A binder to this site on the regulatory protein PchR from Prevotella sp. faced a surface of mixed chemistry. Aromatic and aliphatic side chains and a proline-rich loop lay among helices bearing lysine, arginine and glutamate, so nonpolar surface had to be covered without stranding charged groups. The binder was a nanobody, numbered sequentially along its chain rather than by an antibody convention. All structures and binding effects described here were computed, and none was measured.

Target sequence: MELEKQDEKHLYDLNIQDIQTIYKIKEQILEHPEIPPIIKELAVCATMSPSKLKRLFKQIFGNPIFNYCQEFRMKEAARLLKEEKLSVSDVGYQLGFTNLSHFSRVFQEHIGMKPKQYSQS

Starting nanobody: EVKLVESGGGLVQPGGSLRLSCAASGSVFDLYYMGWYRQTPGKQRDLVADISDDDDTKYGDSVKGRFTISRDNTKNTVYLQMNSLKPEDTAVYYCYGQSDDFKEYWGQGTQVTVSS

Computed backbone of the complex, before any changes:
């Protein structure tokens, strides 16, 4: 209840159009799982700065938009490994990683297993 | 383009401390993640610590309780306080960042050597 009062105060200060826009952004991410989201592009779609988009998305949904988008980027990585049969290095580099240990850690955090193991399962 | 510059590495005796810094410059507006990996010859880079712009932190198992990561978003700088250093902490330490467009950036590395 107290957390809801604080959240309601923040939401009460929010522009209704901005709230509707942030909900549309979340729906866009969900509708296009095959297209990895990019925060800069989502901000353009929302007619917001990236800073405003990040702040409002977290305020409304309780989850940073970066982490939400990264989850879908890792789901696309998983698809590429299994369905397109691309190598771990090719998938990591395609998604903008320059170090495969970093890619492996991020993938494991979101998918639950290392990319090499996933591709073989 | 983003440029990451590390400082603070060097030689220290076992049980000693070092503080690493990494400053980001260029046309980066916000790096969502900043952090540190380390690498010994012949091995892949291992996570030491990272921190989000929301101050969510993660640590490698071997450094939990001894190392502390922090960041100053007004300076686009990440810090690694390394206490109770051991010989197995000897490595090249790389600063890394991941931008809002999910691109990965790496520093050139700084040597940390823990030896008598």

A script chose each round's nanobody mutations and applied them to the parent sequence, the best design up to that point. Because mutations came in groups, their individual effects could only be inferred.

Round 1 changed aspartate 50 to asparagine, lysine 58 to arginine and serine 99 to glycine, and was strongly disfavored by the calculation. In CDR2, Asp50 had formed a salt bridge with target Arg105, which a neutral amide could not reproduce. The other two residues had only grazed the target. No reliable pose emerged, so the new contacts were unknown.

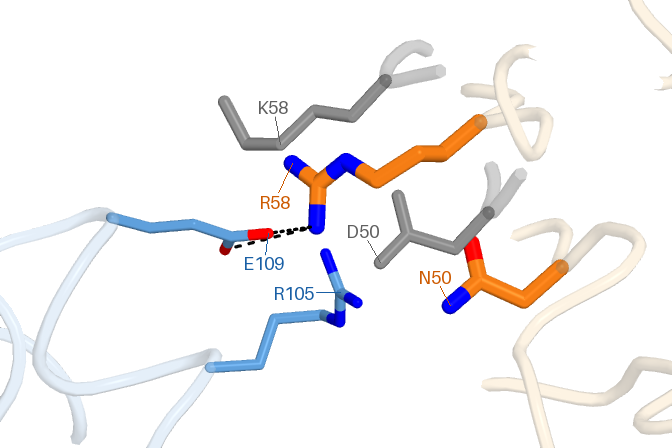
Lysine 58 to arginine and aspartate 50 to asparagine near target Arg105 and Glu109, with old side chains gray, new ones orange and target residues blue. These views use one predicted model apiece and draw its polar contacts as dashes; the text counts only contacts that most of the models share.

In round 2, glutamine 98 to threonine, phenylalanine 102 to tyrosine and lysine 103 to arginine, all in CDR3, were predicted to diminish binding sharply. Gln98 had rested on target Phe66, and Phe102 against target Ile39, Phe66, Cys69, Gln70 and Arg73. The complex became uncertain, perhaps because threonine lacked reach or the tyrosine hydroxyl fitted poorly.

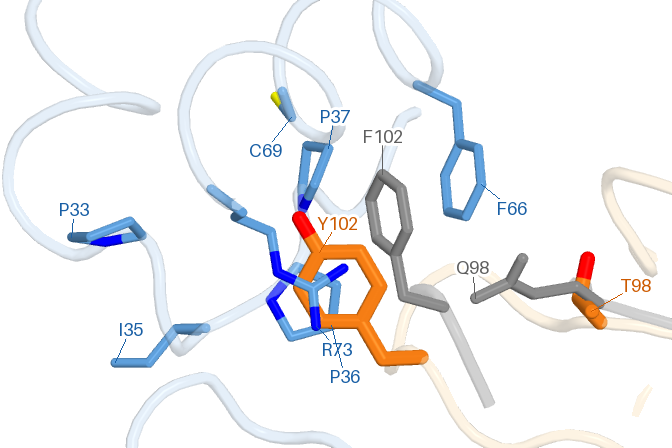
Phenylalanine 102 to tyrosine and glutamine 98 to threonine, with target Phe66, Cys69 and Arg73.

Round 3 combined aspartate 100 to tryptophan, aspartate 101 to isoleucine and glutamate 104 to phenylalanine, giving a design far less likely to bind, by the model. Asp100 had paired with target Lys54, and Glu104 had hydrogen-bonded to target Thr98, Asn99 and His102. Hydrophobic replacements could supply neither interaction, which may explain why no dependable complex formed.

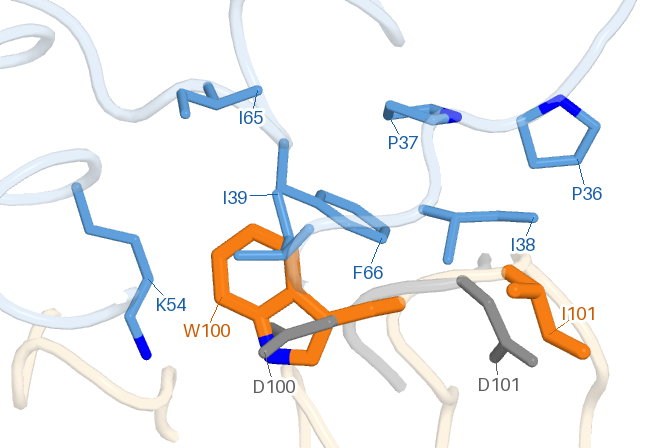
Aspartate 100 to tryptophan and aspartate 101 to isoleucine, with target Ile38, Ile39 and Lys54.

The calculation heavily disfavored round 4, which made aspartate 50 to asparagine, lysine 103 to arginine and glutamate 104 to aspartate. The charge facing target Arg105 was again removed. Asp104 remained acidic but was one methylene shorter, possibly too short for the hydrogen bonds around target Thr98. The pose was unresolved.

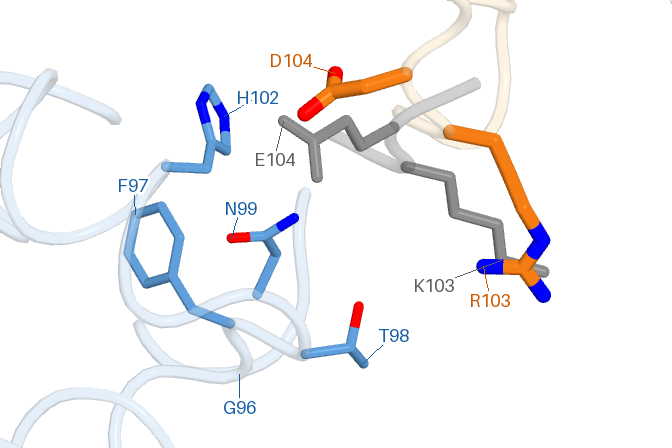
Glutamate 104 to aspartate and lysine 103 to arginine, with target Gly96, Thr98, Asn99 and His102.

Serine 99 to methionine, phenylalanine 102 to aspartate and glutamate 104 to histidine, in round 5, greatly diminished predicted binding. A carboxylate replaced the ring that had covered target Phe66 and Cys69, where shedding its water would probably be costly. Histidine also removed the acid near target Thr98, and the nanobody could not be placed reliably.

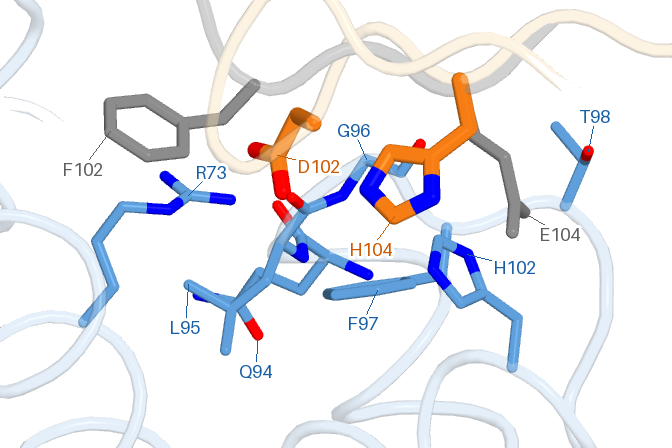
Phenylalanine 102 to aspartate and glutamate 104 to histidine, laid onto the parent pose near target Arg73, Thr98 and His102.

Round 6 introduced tyrosine 32 to glutamate, aspartate 100 to glutamate and phenylalanine 102 to serine, and binding became much less likely, by the model. Tyr32 in CDR1 and Phe102 had both leaned on target Phe66. Losing both rings plausibly accounted for the ill-defined complex, whereas Glu100 retained the charge that had faced target Lys54.

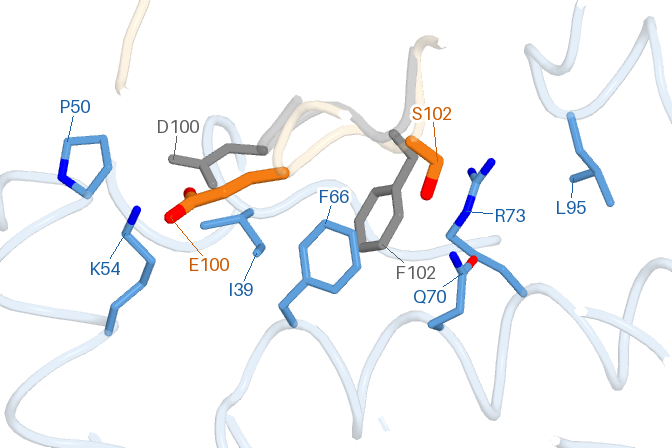
Phenylalanine 102 to serine and aspartate 100 to glutamate, laid onto the parent pose near target Lys54, Phe66 and Arg73.

In round 7, tyrosine 32 to arginine, aspartate 54 to glutamate and aspartate 100 to proline were strongly disfavored. Asp54 and Asp100 had formed salt bridges with target Lys58 and Lys54, respectively. One acid was lengthened and the other removed, while a cation replaced a ring on target Phe66. Poorer charge matching may have left the pose unsettled.

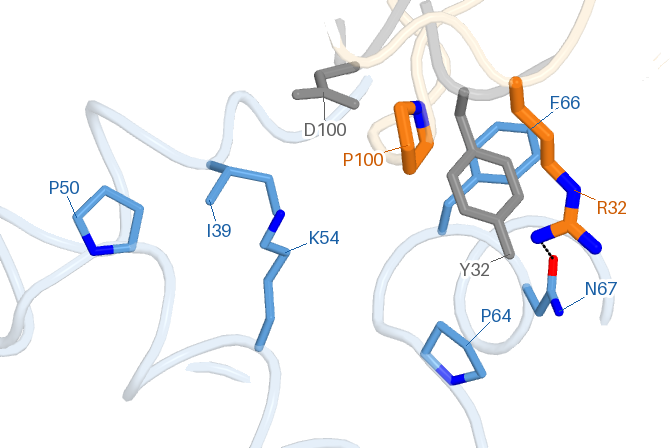
Tyrosine 32 to arginine and aspartate 100 to proline, with target Lys54 and Phe66.

A large drop in predicted binding followed tyrosine 33 to asparagine, aspartate 54 to serine and aspartate 100 to tyrosine in round 8. Tyr33 had both contacted target Phe66 and hydrogen-bonded to target Asn67, a span that asparagine probably could not cover. Both acids were also neutralized opposite their target lysines, and no credible pose remained.

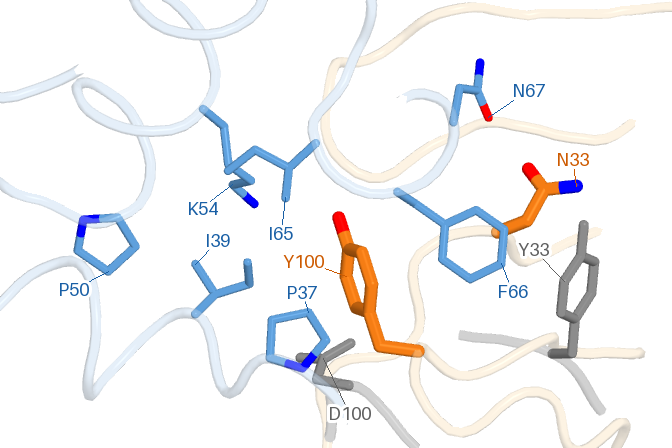
Aspartate 100 to tyrosine and tyrosine 33 to asparagine, with target Lys54, Phe66 and Asn67.

Round 9 changed leucine 31 to isoleucine, glutamine 98 to glutamate and lysine 103 to arginine, and was predicted to boost binding. Glu98 kept glutamine's contact with target Phe66 and added hydrogen bonds to target Gln70 and His102, as suited a strong acceptor of the same length. Position 31 made no steady contact before or after, and Arg103 lost lysine's faint contact with target Gly96. Glu98 was therefore the likeliest contributor, although it was not tested alone.

Elsewhere, nanobody Tyr32 reached target Lys54, Asp100 met target Ile39, and framework Tyr37 gained a hydrogen bond to target His102. Nanobody Glu104 and Trp106 lost hydrogen bonds to target His102 and Thr98, respectively. This design became the parent sequence.

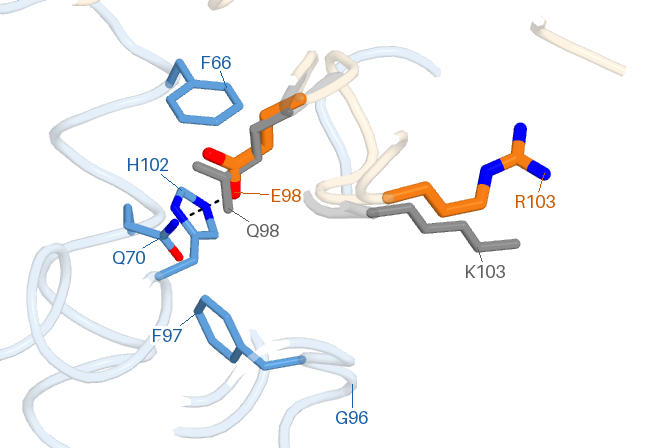
Glutamine 98 to glutamate and lysine 103 to arginine, with target Phe66, Gln70, Gly96 and His102.

Round 10 applied tyrosine 32 to valine, tyrosine 96 to arginine and phenylalanine 102 to glycine, and the calculation strongly disfavored it. Tyr96 had lain against target His102, and the other two rings against target Phe66. Valine and glycine offered far less surface, a possible reason why no clear complex was obtained.

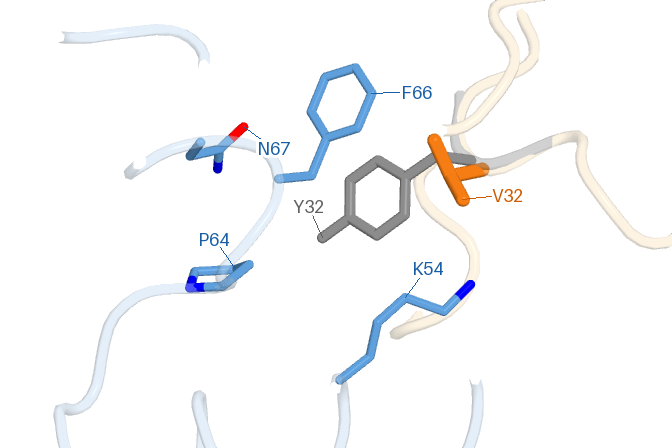
Tyrosine 32 to valine, laid onto the parent pose near target Lys54 and Phe66.

With tyrosine 33 to phenylalanine, glutamate 98 to phenylalanine and glutamate 104 to lysine, round 11 was far less likely to bind, by the model. The phenylalanines could not make the earlier hydrogen bonds to target Asn67, Gln70 and His102, and lysine reversed the charge beside target Thr98. These polar losses probably contributed to the uncertain placement.

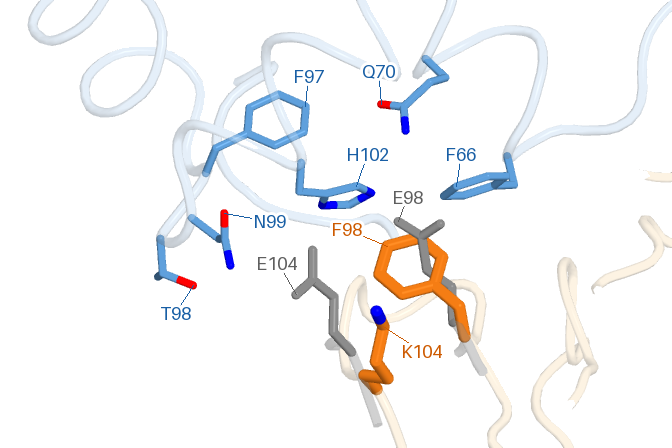
Glutamate 104 to lysine and glutamate 98 to phenylalanine, with target Gln70, Thr98 and His102.

Aspartate 53 to serine, aspartate 101 to glycine and phenylalanine 102 to leucine were predicted to diminish binding greatly in round 12. The first removed a salt bridge partner of target Lys54, and the second a side chain touching target Ile38. Leucine stayed hydrophobic but lacked a flat face for target Phe66 and Arg73. No trustworthy pose resulted.

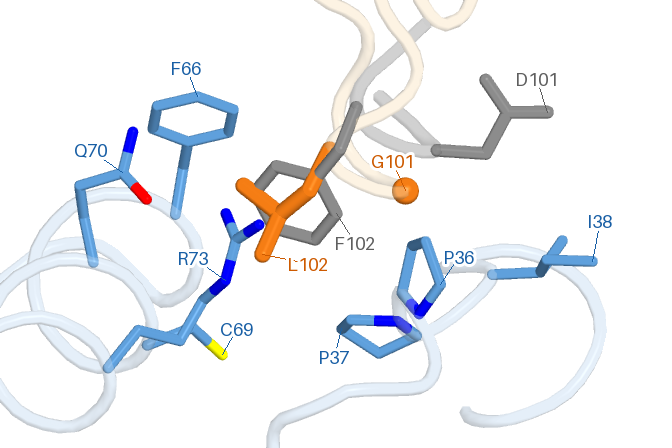
Phenylalanine 102 to leucine and aspartate 101 to glycine, with target Ile38, Phe66 and Arg73.

Round 13, comprising tyrosine 32 to threonine, aspartate 53 to glycine and phenylalanine 102 to tryptophan, was heavily disfavored. Tryptophan preserved aromaticity but may have been too bulky beside target Cys69. The other mutations stripped a ring and an acid from target Lys54, so the indeterminate pose could not be assigned to size alone.

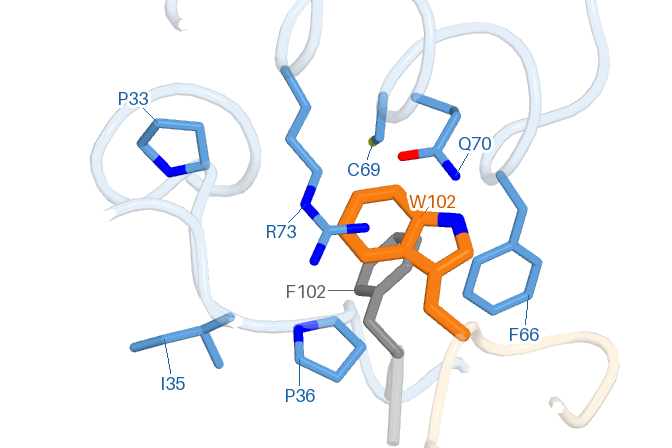
Phenylalanine 102 to tryptophan, with target Phe66, Cys69, Gln70 and Arg73.

In round 14, serine 99 to phenylalanine, phenylalanine 102 to threonine and glutamate 104 to asparagine made binding much less likely, by the model. Ser99 had only brushed target Phe66, and a ring there evidently did not compensate for the other changes. Asparagine probably fell short of target Thr98 and Asn99. The model found no secure pose.

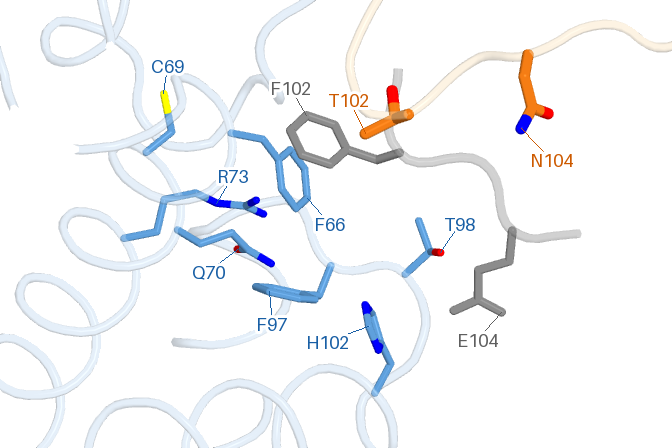
Phenylalanine 102 to threonine and glutamate 104 to asparagine, with target Phe66, Arg73 and Thr98.

Round 15 made tyrosine 32 to tryptophan, glutamate 98 to aspartate and serine 99 to isoleucine, and predicted binding diminished steeply. The shorter acid may have missed target Gln70 and His102, while both larger residues could have crowded target Phe66. Without a well-defined complex, these explanations remained open.

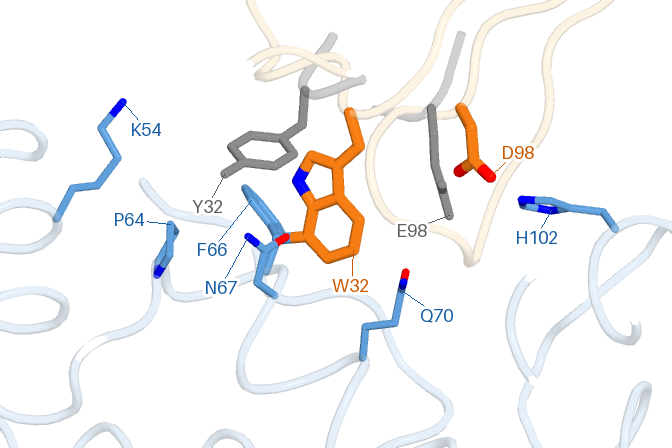
Tyrosine 32 to tryptophan and glutamate 98 to aspartate, with target Phe66, Gln70 and His102.

Aspartate 30 to serine, tyrosine 32 to tryptophan and glutamate 98 to methionine, in round 16, were strongly disfavored by the calculation. Asp30 had been only marginally near target Pro50 and Lys54. Methionine offered reach but little hydrogen bonding to target Gln70 and His102, and tryptophan again enlarged the ring beside target Phe66. The pose stayed doubtful.

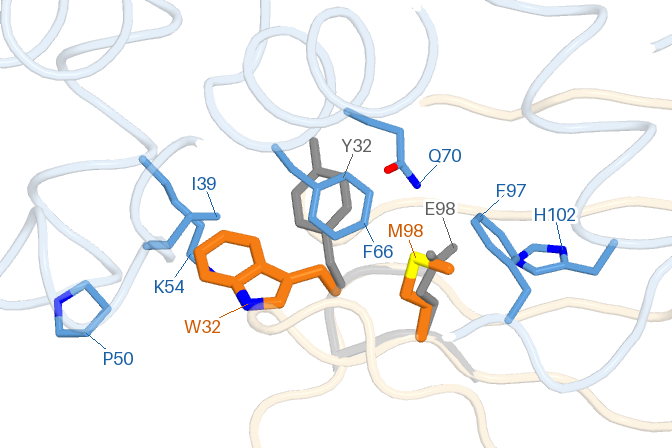
Tyrosine 32 to tryptophan and glutamate 98 to methionine, laid onto the parent pose near target Phe66, Gln70 and His102.

Round 17 combined lysine 58 to tyrosine, aspartate 100 to proline and glutamate 104 to lysine, and was far less likely to bind, by the model. Nanobody Lys58 had paired with target Glu109, and Asp100 with target Lys54. Neither replacement could form a salt bridge, and proline would also restrict CDR3. No convincing complex was produced.

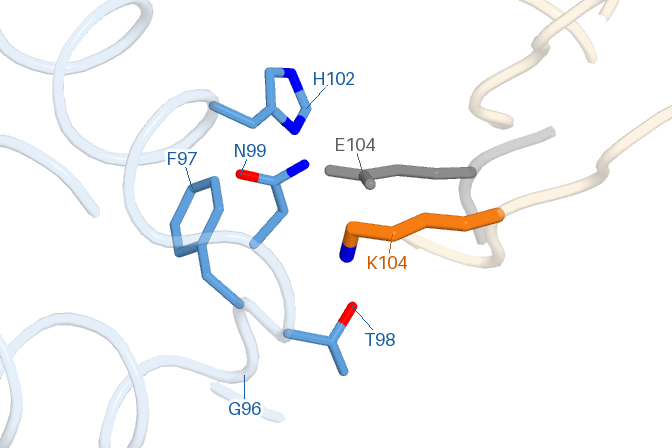
Glutamate 104 to lysine, with target Phe97, Thr98, Asn99 and His102.

Tyrosine 32 to phenylalanine, tyrosine 96 to arginine and aspartate 100 to glutamate were favored by the calculation in round 18, and the pose shifted. Phe32 left target Lys54 and settled against target Pro64, Phe66 and Asn67, a setting that may have suited a ring without a hydroxyl. Glu100 exchanged the salt bridge to target Lys54 for a hydrogen bond to the target Ile39 backbone and contact with target Ile38 and Phe66. Arg96 lay against target Arg105 instead of His102, a like-charge pairing that did not readily explain the gain.

Nanobody Phe29 reached target Ile38, Asp54 met target Pro64, and Lys58 hydrogen-bonded to the target Glu109 backbone, while Tyr37 lost its hydrogen bonds to target His102 and Arg105. Arg96 and Glu100 had each appeared in disfavored designs, so their accompanying mutations evidently mattered. All three mutations entered the parent sequence.

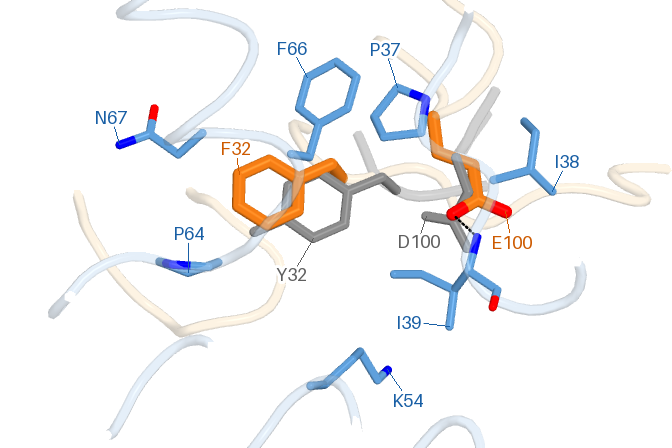
Aspartate 100 to glutamate and tyrosine 32 to phenylalanine, with target Ile38, Ile39, Pro64 and Phe66.

Round 19 changed glutamate 100 to methionine, aspartate 101 to phenylalanine and glutamate 104 to proline, and was predicted to diminish binding severely. Glu104 now formed a salt bridge with target Arg105, and Glu100 held the target Ile39 backbone. Nonpolar replacements could sustain neither interaction, which probably contributed to the loss of a defined pose.

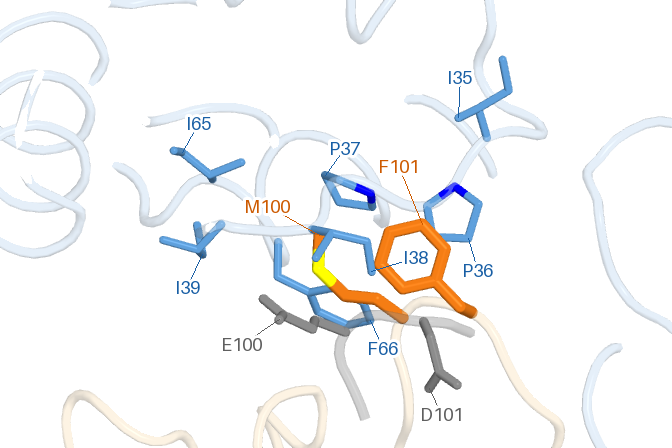
Glutamate 100 to methionine and aspartate 101 to phenylalanine, laid onto the parent pose near target Pro36, Ile38 and Ile39.

The best design overall came from round 18 and included the round 9 mutations. It had a confidently modelled interface and was predicted to bind far better than the starting nanobody.

Final nanobody: EVKLVESGGGLVQPGGSLRLSCAASGSVFDIFYMGWYRQTPGKQRDLVADISDDDDTKYGDSVKGRFTISRDNTKNTVYLQMNSLKPEDTAVYYCRGESEDFREYWGQGTQVTVSS

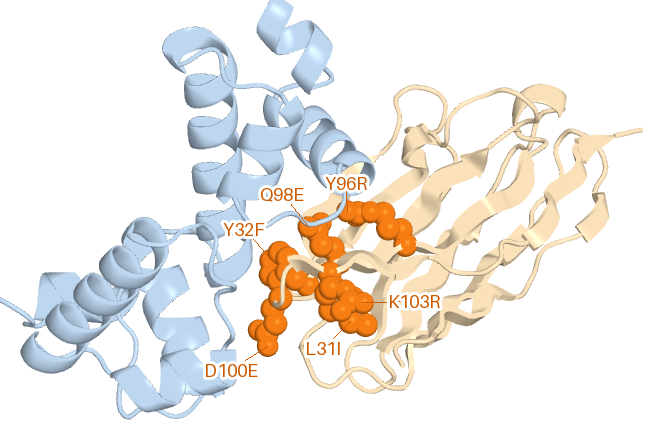
The final complex, with the target pale blue, the nanobody pale orange and side chains differing from the start as orange spheres.

The predictions favored aromatic cover of target Phe66 by nanobody Phe32, Tyr33 and Phe102, with Tyr33 also hydrogen-bonding to target Asn67. Phe102 extended to target Cys69, Arg73 and the loop from Glu34 to Pro37, and every design that replaced it was strongly disfavored, though none did so alone.

Around these rings, the calculation favored glutamates at nanobody position 98 for target Gln70 and His102, at 100 for the target Ile39 backbone, and at 104 for target Arg105. Nanobody Asp30 and Asp54 paired with target Lys54 and Lys58, and nanobody Lys58 with target Glu109. Like charges persisted between nanobody Arg96 and target Arg105, and between nanobody Asp50 and target Glu109, with no evidence that they helped. The predictions argued against removing the rings, enlarging them to tryptophan, or shortening, neutralizing or reversing the CDR3 glutamates.